Our target was the YdhG-like domain-containing protein from Lactobacillales, and the binder was a nanobody of 115 residues. Residues are numbered sequentially along each chain, so the nanobody positions don't follow an antibody numbering scheme.

Target sequence: MNTFTEFISAIEDPKHRARVEEVLTWVSETFPQLKTRIAWNQPMFTDHGTFIVGFSISKKHMAFTPEEAGISHFEDDLKAAKIDHTKGIVRMPWDQPFNYELLKQMIEFNIQDKAKIDKFWRPVKRT

Starting nanobody: EVQLVESGGGLVQAGESLRLSCAASGSLEEYAVVGWYRQPPGKQREGVAAILLSGTTNYAESVKGRFAISKANAKNTVYLQMNSLRPEDTAVYYCKVAKLFQSYWGQGTQVTVSS

Predicted complex (target, then binder):
Amino acid sequence: MNTFTEFISAIEDPKHRARVEEVLTWVSETFPQLKTRIAWNQPMFTDHGTFIVGFSISKKHMAFTPEEAGISHFEDDLKAAKIDHTKGIVRMPWDQPFNYELLKQMIEFNIQDKAKIDKFWRPVKRT
Amino acid sequence: EVQLVESGGGLVQAGESLRLSCAASGSLEEYAVVGWYRQPPGKQREGVAAILLSGTTNYAESVKGRFAISKANAKNTVYLQMNSLRPEDTAVYYCKVAKLFQSYWGQGTQVTVSS
Repeated sequence: MNTFTEFISAIEDPKHRARVEEVLTWVSETFPQLKTRIAWNQPMFTDHGTFIVGFSISKKHMAFTPEEAGISHFEDDLKAAKIDHTKGIVRMPWDQPFNYELLKQMIEFNIQDKAKIDKFWRPVKRT
Repeated sequence: EVQLVESGGGLVQAGESLRLSCAASGSLEEYAVVGWYRQPPGKQREGVAAILLSGTTNYAESVKGRFAISKANAKNTVYLQMNSLRPEDTAVYYCKVAKLFQSYWGQGTQVTVSS
């Protein structure tokens, strides 16, 4: 059973559907050590049980989240490239090329930074 | 389901060029990722170049600026142009096609670069 296939099949716009398939396939091919799952109706990739990256879509964009720590680590790069983001997600408009280099860097960062984390999410830190 | 046959490998001197071809038995347009991998002697297989369904290309850092991937959909063929070859490029080169959770490998072609 391939739940990523169900997520992709539910996308009405053929161009959006093709991009989502391309991006998810690319992640699987580039990072074959990652495992796949659906959680909260979103495609996700994990490493040794910890969350690495998750994907969602909207009318205007494809989005991904590397957790807040992943966003904050790349904040200067996101601003320099004028990439739309919140504290928790990066937005990739359908009408612009997908930024694979940024996605690669965020995944690589999380694999390394979370290598010793065995919980699904990063621990919440207090200052 | 699809069969892939690589060709164009051989023995060359450092600084020379080679062009690899990978002929597919079916349409390449079905695959979201089409790429080249290599296995150097005594090392694990590593990615070299990929061309995505959108036309986007990716390269390993060690080959950027020297190698170029291209695809001729009408001929069901993917190419790897390898320029400025170095002894470190010596490996068996494989082509691969992938869509979500399904992929096929070629049998490989040897490239040997002597100094």

In the starting model, the nanobody lay mainly against a helical face of the target, running from Glu21 to Thr30, with a second helix contributing Tyr100 and Glu101. In CDR1, Ala32 and Val33 packed around target Thr25, Val33 also reaching Trp26 and Glu29. In CDR2, Leu52 sat among target Glu22, Trp26 and Tyr100, Ser54 hydrogen-bonded to Glu22, and Asn58 to Trp26. In CDR3, Lys96 formed a salt bridge with target Glu29, Ala98 packed on the same glutamate, and Leu100 and Phe101 covered target Phe4, with Leu100 also on Leu24 and Phe101 on Thr36. Framework Tyr37 added a hydrogen bond to Glu29. The poses and the rankings below are all computed; no laboratory binding measurement supports them.

The first candidate carried L52K in CDR2 and K99Q in CDR3. It strongly underperformed the starting design in silico, so that design remained the template. Leu52 had packed on target Glu22, Trp26 and Tyr100, whereas Lys99 had made only slight contact with Glu21 and Thr25. The new complex was not modelled confidently enough to read its contacts. A plausible reason is that a charged lysine replaced a greasy side chain beside two aromatic rings, though the pair was never separated.

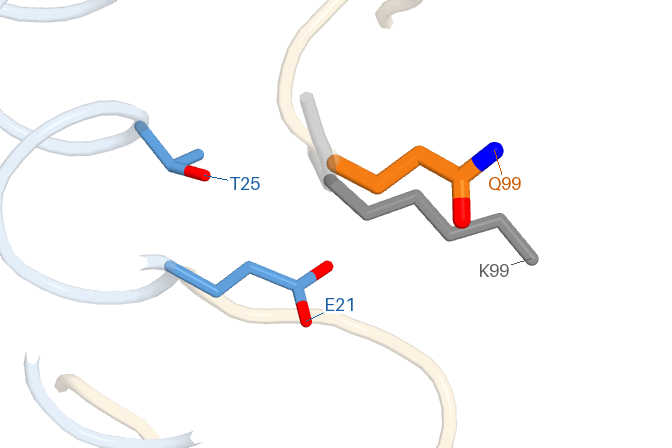
K99Q laid onto the earlier design's pose, with target Glu21 and Thr25; the old side chain is gray, the new one orange and the target's residues blue. Dashes in these pictures mark polar contacts in a single prediction; only those that persist from model to model count as bonds in the text.

The second candidate combined A32F in CDR1 with S54I in CDR2. Its predicted binding was much weaker, and the template was kept. Ala32 had been a small contact on target Thr25, while Ser54 had bonded to Glu22 through both its backbone and its side chain. No reliable arrangement emerged for the mutant. Isoleucine cannot make the serine's side-chain hydrogen bond, which may have contributed, as may the bulk of phenylalanine.

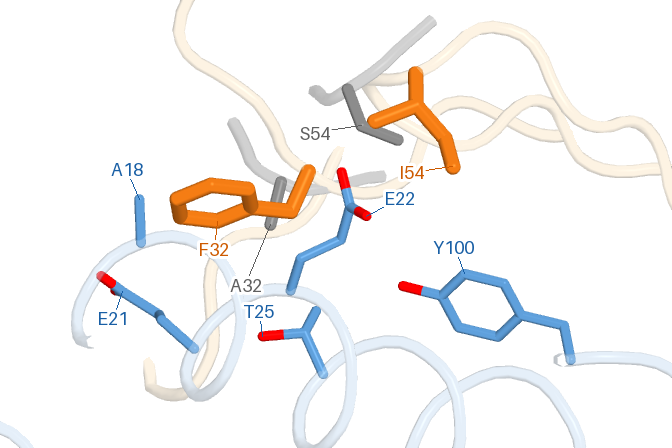
A32F and S54I, shown with target Ala18, Glu21, Glu22, Thr25 and Tyr100.

A single mutation followed: A98M, in CDR3. The candidate was far inferior by the score, leaving the template unchanged. Ala98 had packed its small side chain on target Glu29, and the methionine version gave no trustworthy pose. Because nothing else changed, the loss belongs to this substitution. The likeliest reading is that the longer side chain did not fit where alanine had.

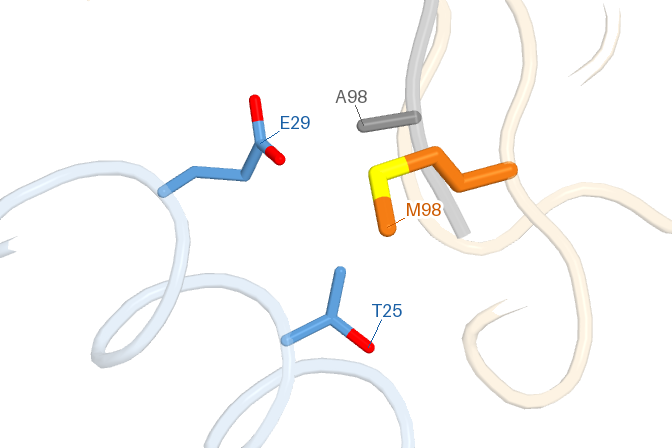
A98M, shown with target Thr25 and Glu29.

T56Y, again alone, changed a CDR2 residue near the target's second helix. This candidate outperformed the template in silico and replaced it. Thr56 had made only marginal contact with target Tyr100. The new tyrosine packed on that ring and also hydrogen-bonded to neighboring Glu101. An aromatic side chain with a hydroxyl group can do both jobs, which probably explains the gain.

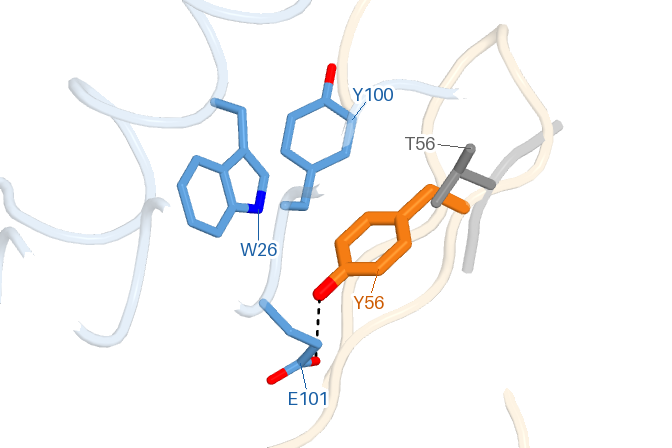
T56Y, shown with target Trp26, Tyr100 and Glu101.

The next candidate joined L53Y in CDR2 to L100R in CDR3. It was markedly inferior by the score, and the template carrying Tyr56 stayed. Position 53 kept its backbone hydrogen bond to target Glu22. Arg100 gained a salt bridge, packing and a backbone hydrogen bond with Glu21, but gave up Leu100's packing on Phe4 and Leu24 and its backbone bond to Thr25. Phe101 picked up contacts with Leu24 and Ser28. The new salt bridge evidently did not compensate; losing the nonpolar packing may be part of the reason.

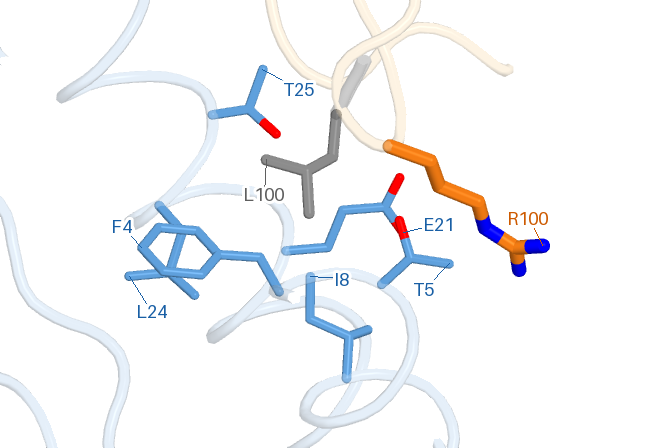
L100R, shown with target Phe4, Thr5, Ile8, Glu21, Leu24 and Thr25.

S54A in CDR2 was then tried with L100P in CDR3. Predicted binding fell sharply, so the template did not change. Ser54 had hydrogen-bonded to target Glu22, and Leu100 had packed on Phe4 and Leu24 while its backbone bonded to Thr25. The model offered no dependable view of the replacements. Alanine lacks the serine hydroxyl and proline stiffens the backbone, so either could have hurt; the data don't say which did.

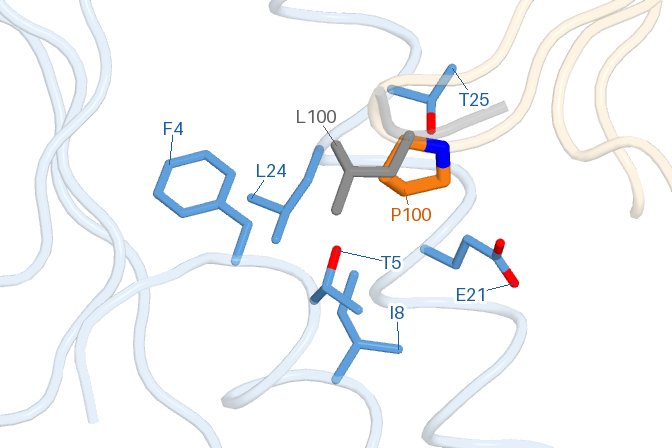
L100P, shown with target Phe4, Thr5, Ile8, Glu21, Leu24 and Thr25.

A broader candidate held four mutations: S54K and N58F in CDR2, K96S and A98R in CDR3. It underperformed by a wide margin in silico, and the template was retained. The original residues had supplied hydrogen bonds to target Glu22 (Ser54) and Trp26 (Asn58), a salt bridge to Glu29 (Lys96), and packing on that same glutamate (Ala98). What replaced them could not be seen in any trustworthy pose. Removing the lysine's charge opposite Glu29 is one possible cause among four entangled changes.

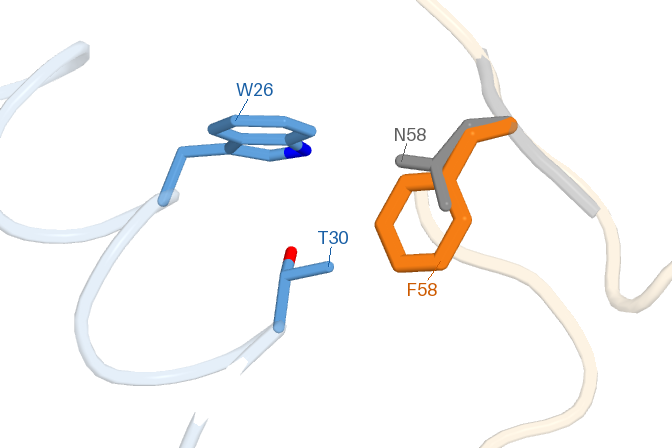
N58F laid onto the earlier design's pose, with target Trp26 and Thr30.

A32P in CDR1 and K99F in CDR3 came together in the next candidate. It was superior by the score and became the new template. Ala32 had packed on target Glu22 and Thr25; Pro32 instead touched Glu21 and Glu22. Lys99 had hardly engaged the target, whereas Phe99 packed on Glu21. Leu100 lost its packing on Phe4 and Leu24, so the improvement came despite a cost elsewhere. The added nonpolar surface from phenylalanine may have helped, but the two mutations' shares are unknown.

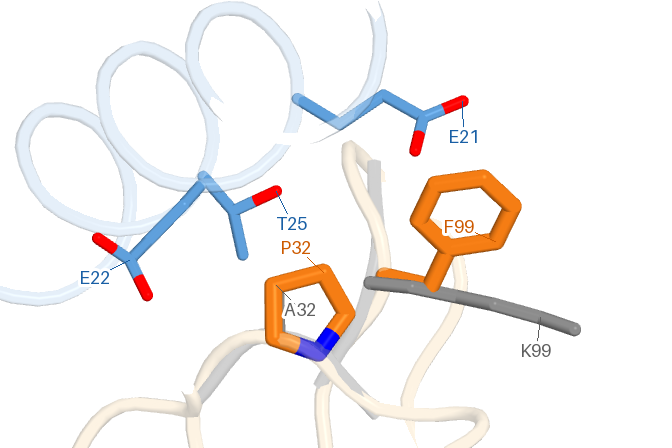
A32P and K99F, shown with target Glu21, Glu22 and Thr25.

Four mutations made up the following candidate: V33L in CDR1, L53S and N58Q in CDR2, and F101L in CDR3. Its predicted binding was stronger, and it took over as the template. Leu33 kept the packing on target Trp26 and Glu29 but not on Thr25, which Pro32 now touched. Ser53 held the backbone hydrogen bond to Glu22 and added one from its side chain. Gln58 kept the bond to Trp26 and also packed on it. Leu101 retained only light contact with Ser28 and Thr36, where Phe101 had packed on Phe4 and Thr36. The extra polar contact at 53 and the longer side chain at 58 may outweigh that loss, though the four were not tested apart.

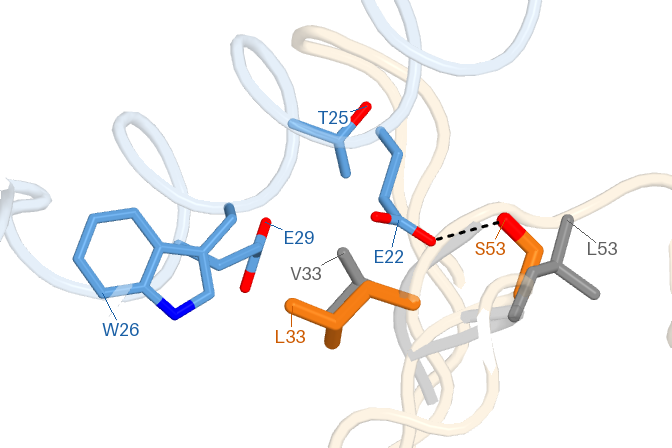
V33L and L53S, shown with target Glu22, Thr25, Trp26 and Glu29.

P32E in CDR1 was paired with L101I in CDR3. This candidate was far weaker by prediction, and the template held. Pro32 had packed on target Glu21, Glu22 and Thr25; Leu101 had been a minor contact. Neither replacement could be placed with confidence. Putting a negative charge beside two target glutamates would be expected to cause repulsion, making P32E the more suspect change, though not a proven one.

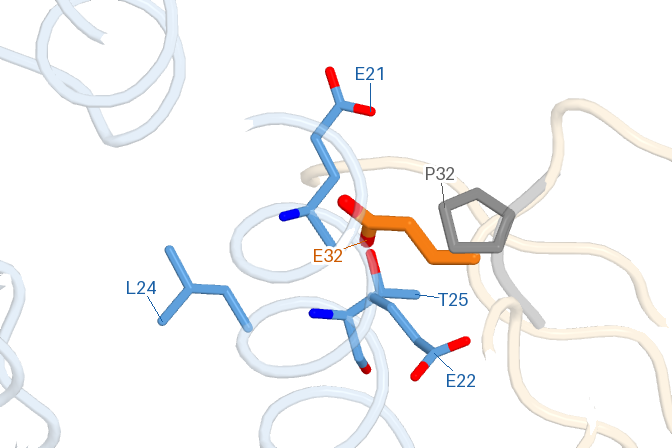
P32E laid onto the earlier design's pose, with target Glu21, Glu22, Leu24 and Thr25.

Another four-mutation candidate combined L52A in CDR2 with A98L, F99E and L101M in CDR3. It was vastly inferior by the score, so the template carried on. Leu52 had packed on target Glu22, Trp26 and Tyr100, Ala98 on Glu29, and Phe99 on Glu21, with Leu101 only lightly involved. Its modelled interface was too uncertain to interpret. Glutamate at 99 would face a like charge on Glu21, one reasonable contributor among several.

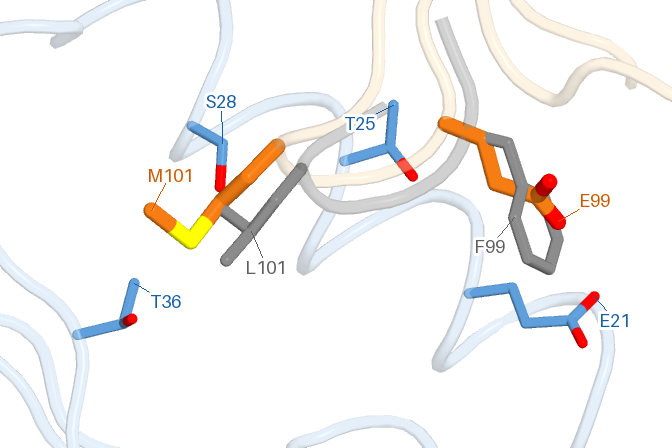
F99E and L101M laid onto the earlier design's pose, with target Glu21, Thr25, Ser28 and Thr36.

K96I tested one CDR3 position by itself. The candidate underperformed in silico, clearly though not drastically, and the template was kept. Lys96 had formed a salt bridge with target Glu29; Ile96 only grazed that residue, and neighboring Ala98 lost its packing there too. The simplest inference is that an uncharged side chain cannot replace lysine's attraction to the glutamate.

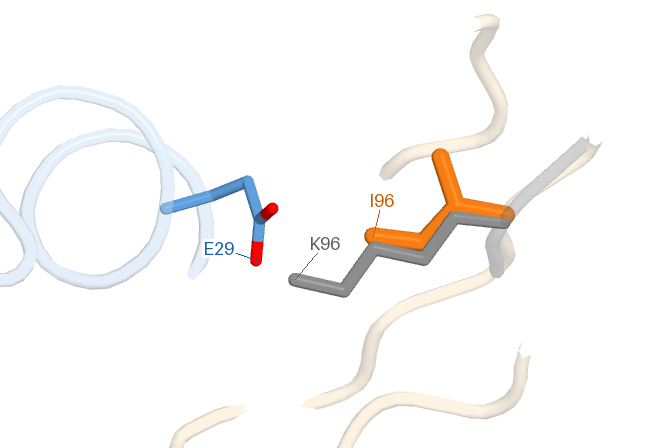
K96I, shown with target Glu29.

Y56T and Q58S, both in CDR2, shortened two neighboring side chains. Predicted binding was weaker, and the template stood. Tyr56 had packed on target Tyr100 and hydrogen-bonded to Glu101, while Gln58 had bonded to and packed on Trp26. Neither replacement kept a steady contact, and framework Tyr37 lost its hydrogen bond to Glu29. The smaller side chains probably offered too little reach, but their separate effects cannot be assigned.

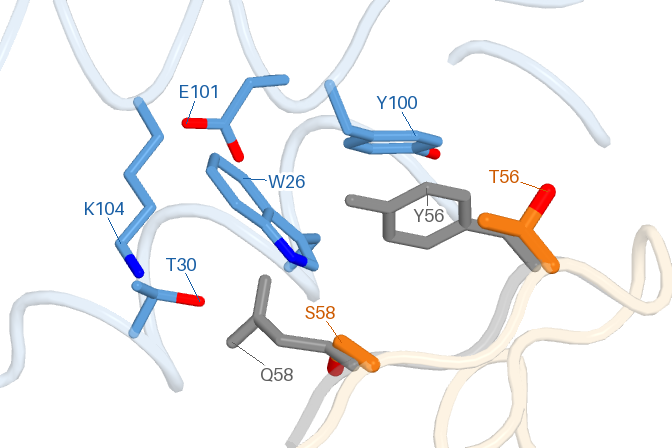
Y56T and Q58S, shown with target Trp26, Thr30, Tyr100, Glu101 and Lys104.

The next candidate carried P32Y in CDR1 and Q58H in CDR2. It fell far below the template by the score and was not carried forward. Tyr32 actually gained contacts, keeping Pro32's packing on target Glu21, Glu22 and Thr25 while adding Ala18 and a hydrogen bond to Glu21. Leu100 gained packing on Glu21 as well. His58, however, lost Gln58's hydrogen bond to Trp26 and only skimmed Trp26 and Thr30. That loss may matter, but the contacts alone don't explain so large a drop.

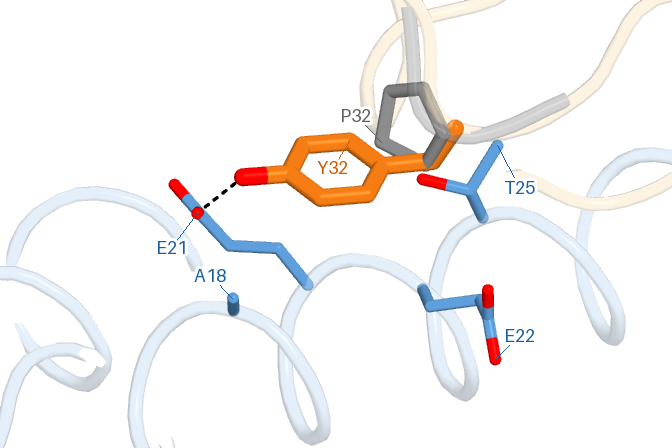
P32Y, shown with target Ala18, Glu21, Glu22 and Thr25.

P32L in CDR1 was then combined with L52I, S54I and Q58N in CDR2. The predicted loss was again large, leaving the template in place. These positions had packed on target Glu21, Glu22 and Thr25 (Pro32), on Glu22, Trp26 and Tyr100 (Leu52), and on Trp26 (Gln58, which also hydrogen-bonded there), while Ser54 bonded to Glu22. The mutant's pose was too doubtful to show what survived. Loss of the Ser54 hydroxyl is a plausible contributor, but the four effects remain mixed.

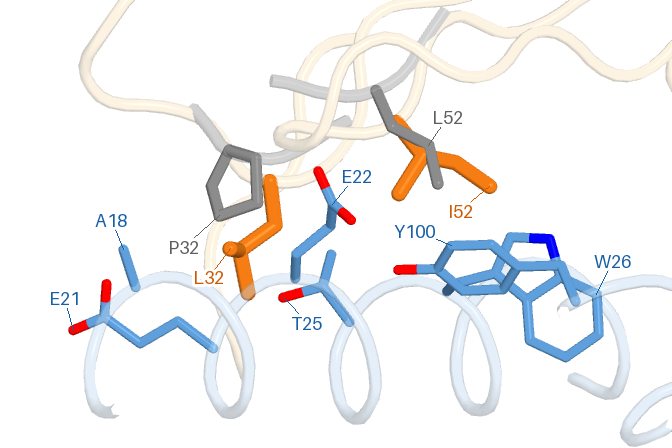
L52I and P32L laid onto the earlier design's pose, with target Ala18, Glu21, Glu22, Thr25, Trp26 and Tyr100.

L100T and L101F changed adjacent CDR3 residues. This candidate was inferior by the score, by a moderate margin, and the template remained. Leu100 had packed on target Ile8 with a backbone hydrogen bond to Thr25. Thr100 kept that bond and packed on Leu24 and Thr25 instead. Phe101 made only faint contact with Thr5 and Glu21, and although Gln58 gained a hydrogen bond to Thr30, Phe99 lost its packing on Glu21. Swapping leucine for a smaller, more polar threonine may have weakened the nonpolar contact.

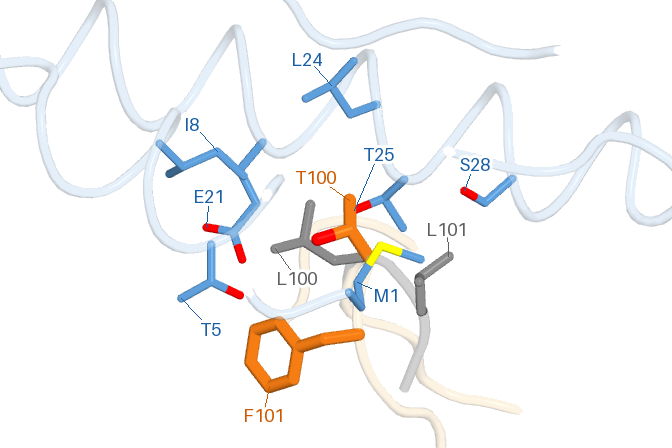
L100T and L101F, shown with target Met1, Thr5, Ile8, Glu21, Leu24, Thr25 and Ser28.

The overall best was therefore the template that entered with V33L, L53S, N58Q and F101L, on top of T56Y, A32P and K99F. By prediction it was far superior to the starting design, and its modelled interface was confident.

Final nanobody: EVQLVESGGGLVQAGESLRLSCAASGSLEEYPLVGWYRQPPGKQREGVAAILSSGYTQYAESVKGRFAISKANAKNTVYLQMNSLRPEDTAVYYCKVAFLLQSYWGQGTQVTVSS

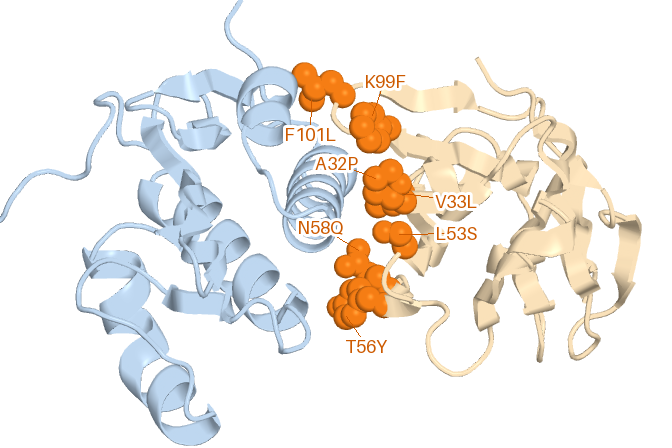
The whole final complex, with the target pale blue, the binder pale orange, and the side chains that differ from the start as orange spheres.

What the predictions favor for this target is a binder that answers its glutamates with positive charge or hydrogen bonds and its aromatic residues with well-fitted packing. The clearest lessons come from mutations tested alone. Position 56 favors tyrosine, which meets target Tyr100 and Glu101. Position 96 favors lysine over isoleucine, opposite Glu29. Position 98 favors small alanine over methionine, and larger replacements there also fared badly in mixed candidates.

Other preferences are less certain, because the mutations came in groups. Leucine at 52, against Glu22, Trp26 and Tyr100, and serine at 54, bonded to Glu22, were never replaced without a large predicted loss. Serine at 53 and glutamine at 58 belonged to a successful group, as did leucine at 33; serine, histidine and asparagine at 58 all appeared in weaker candidates. Proline at 32 and phenylalanine at 99 arrived together, and glutamate, tyrosine and leucine at 32 later accompanied large losses. Leucine at 100 looks preferable to arginine, proline or threonine, while position 101 touches the target only lightly and gives no firm rule.

The things to avoid are negative charge near Glu21 and Glu22, bulk at position 98, and loss of the polar contacts to Glu22 and Glu29. New contacts are not enough in themselves: Arg100 gained a salt bridge and Tyr32 a hydrogen bond, yet both candidates were predicted to bind far more weakly.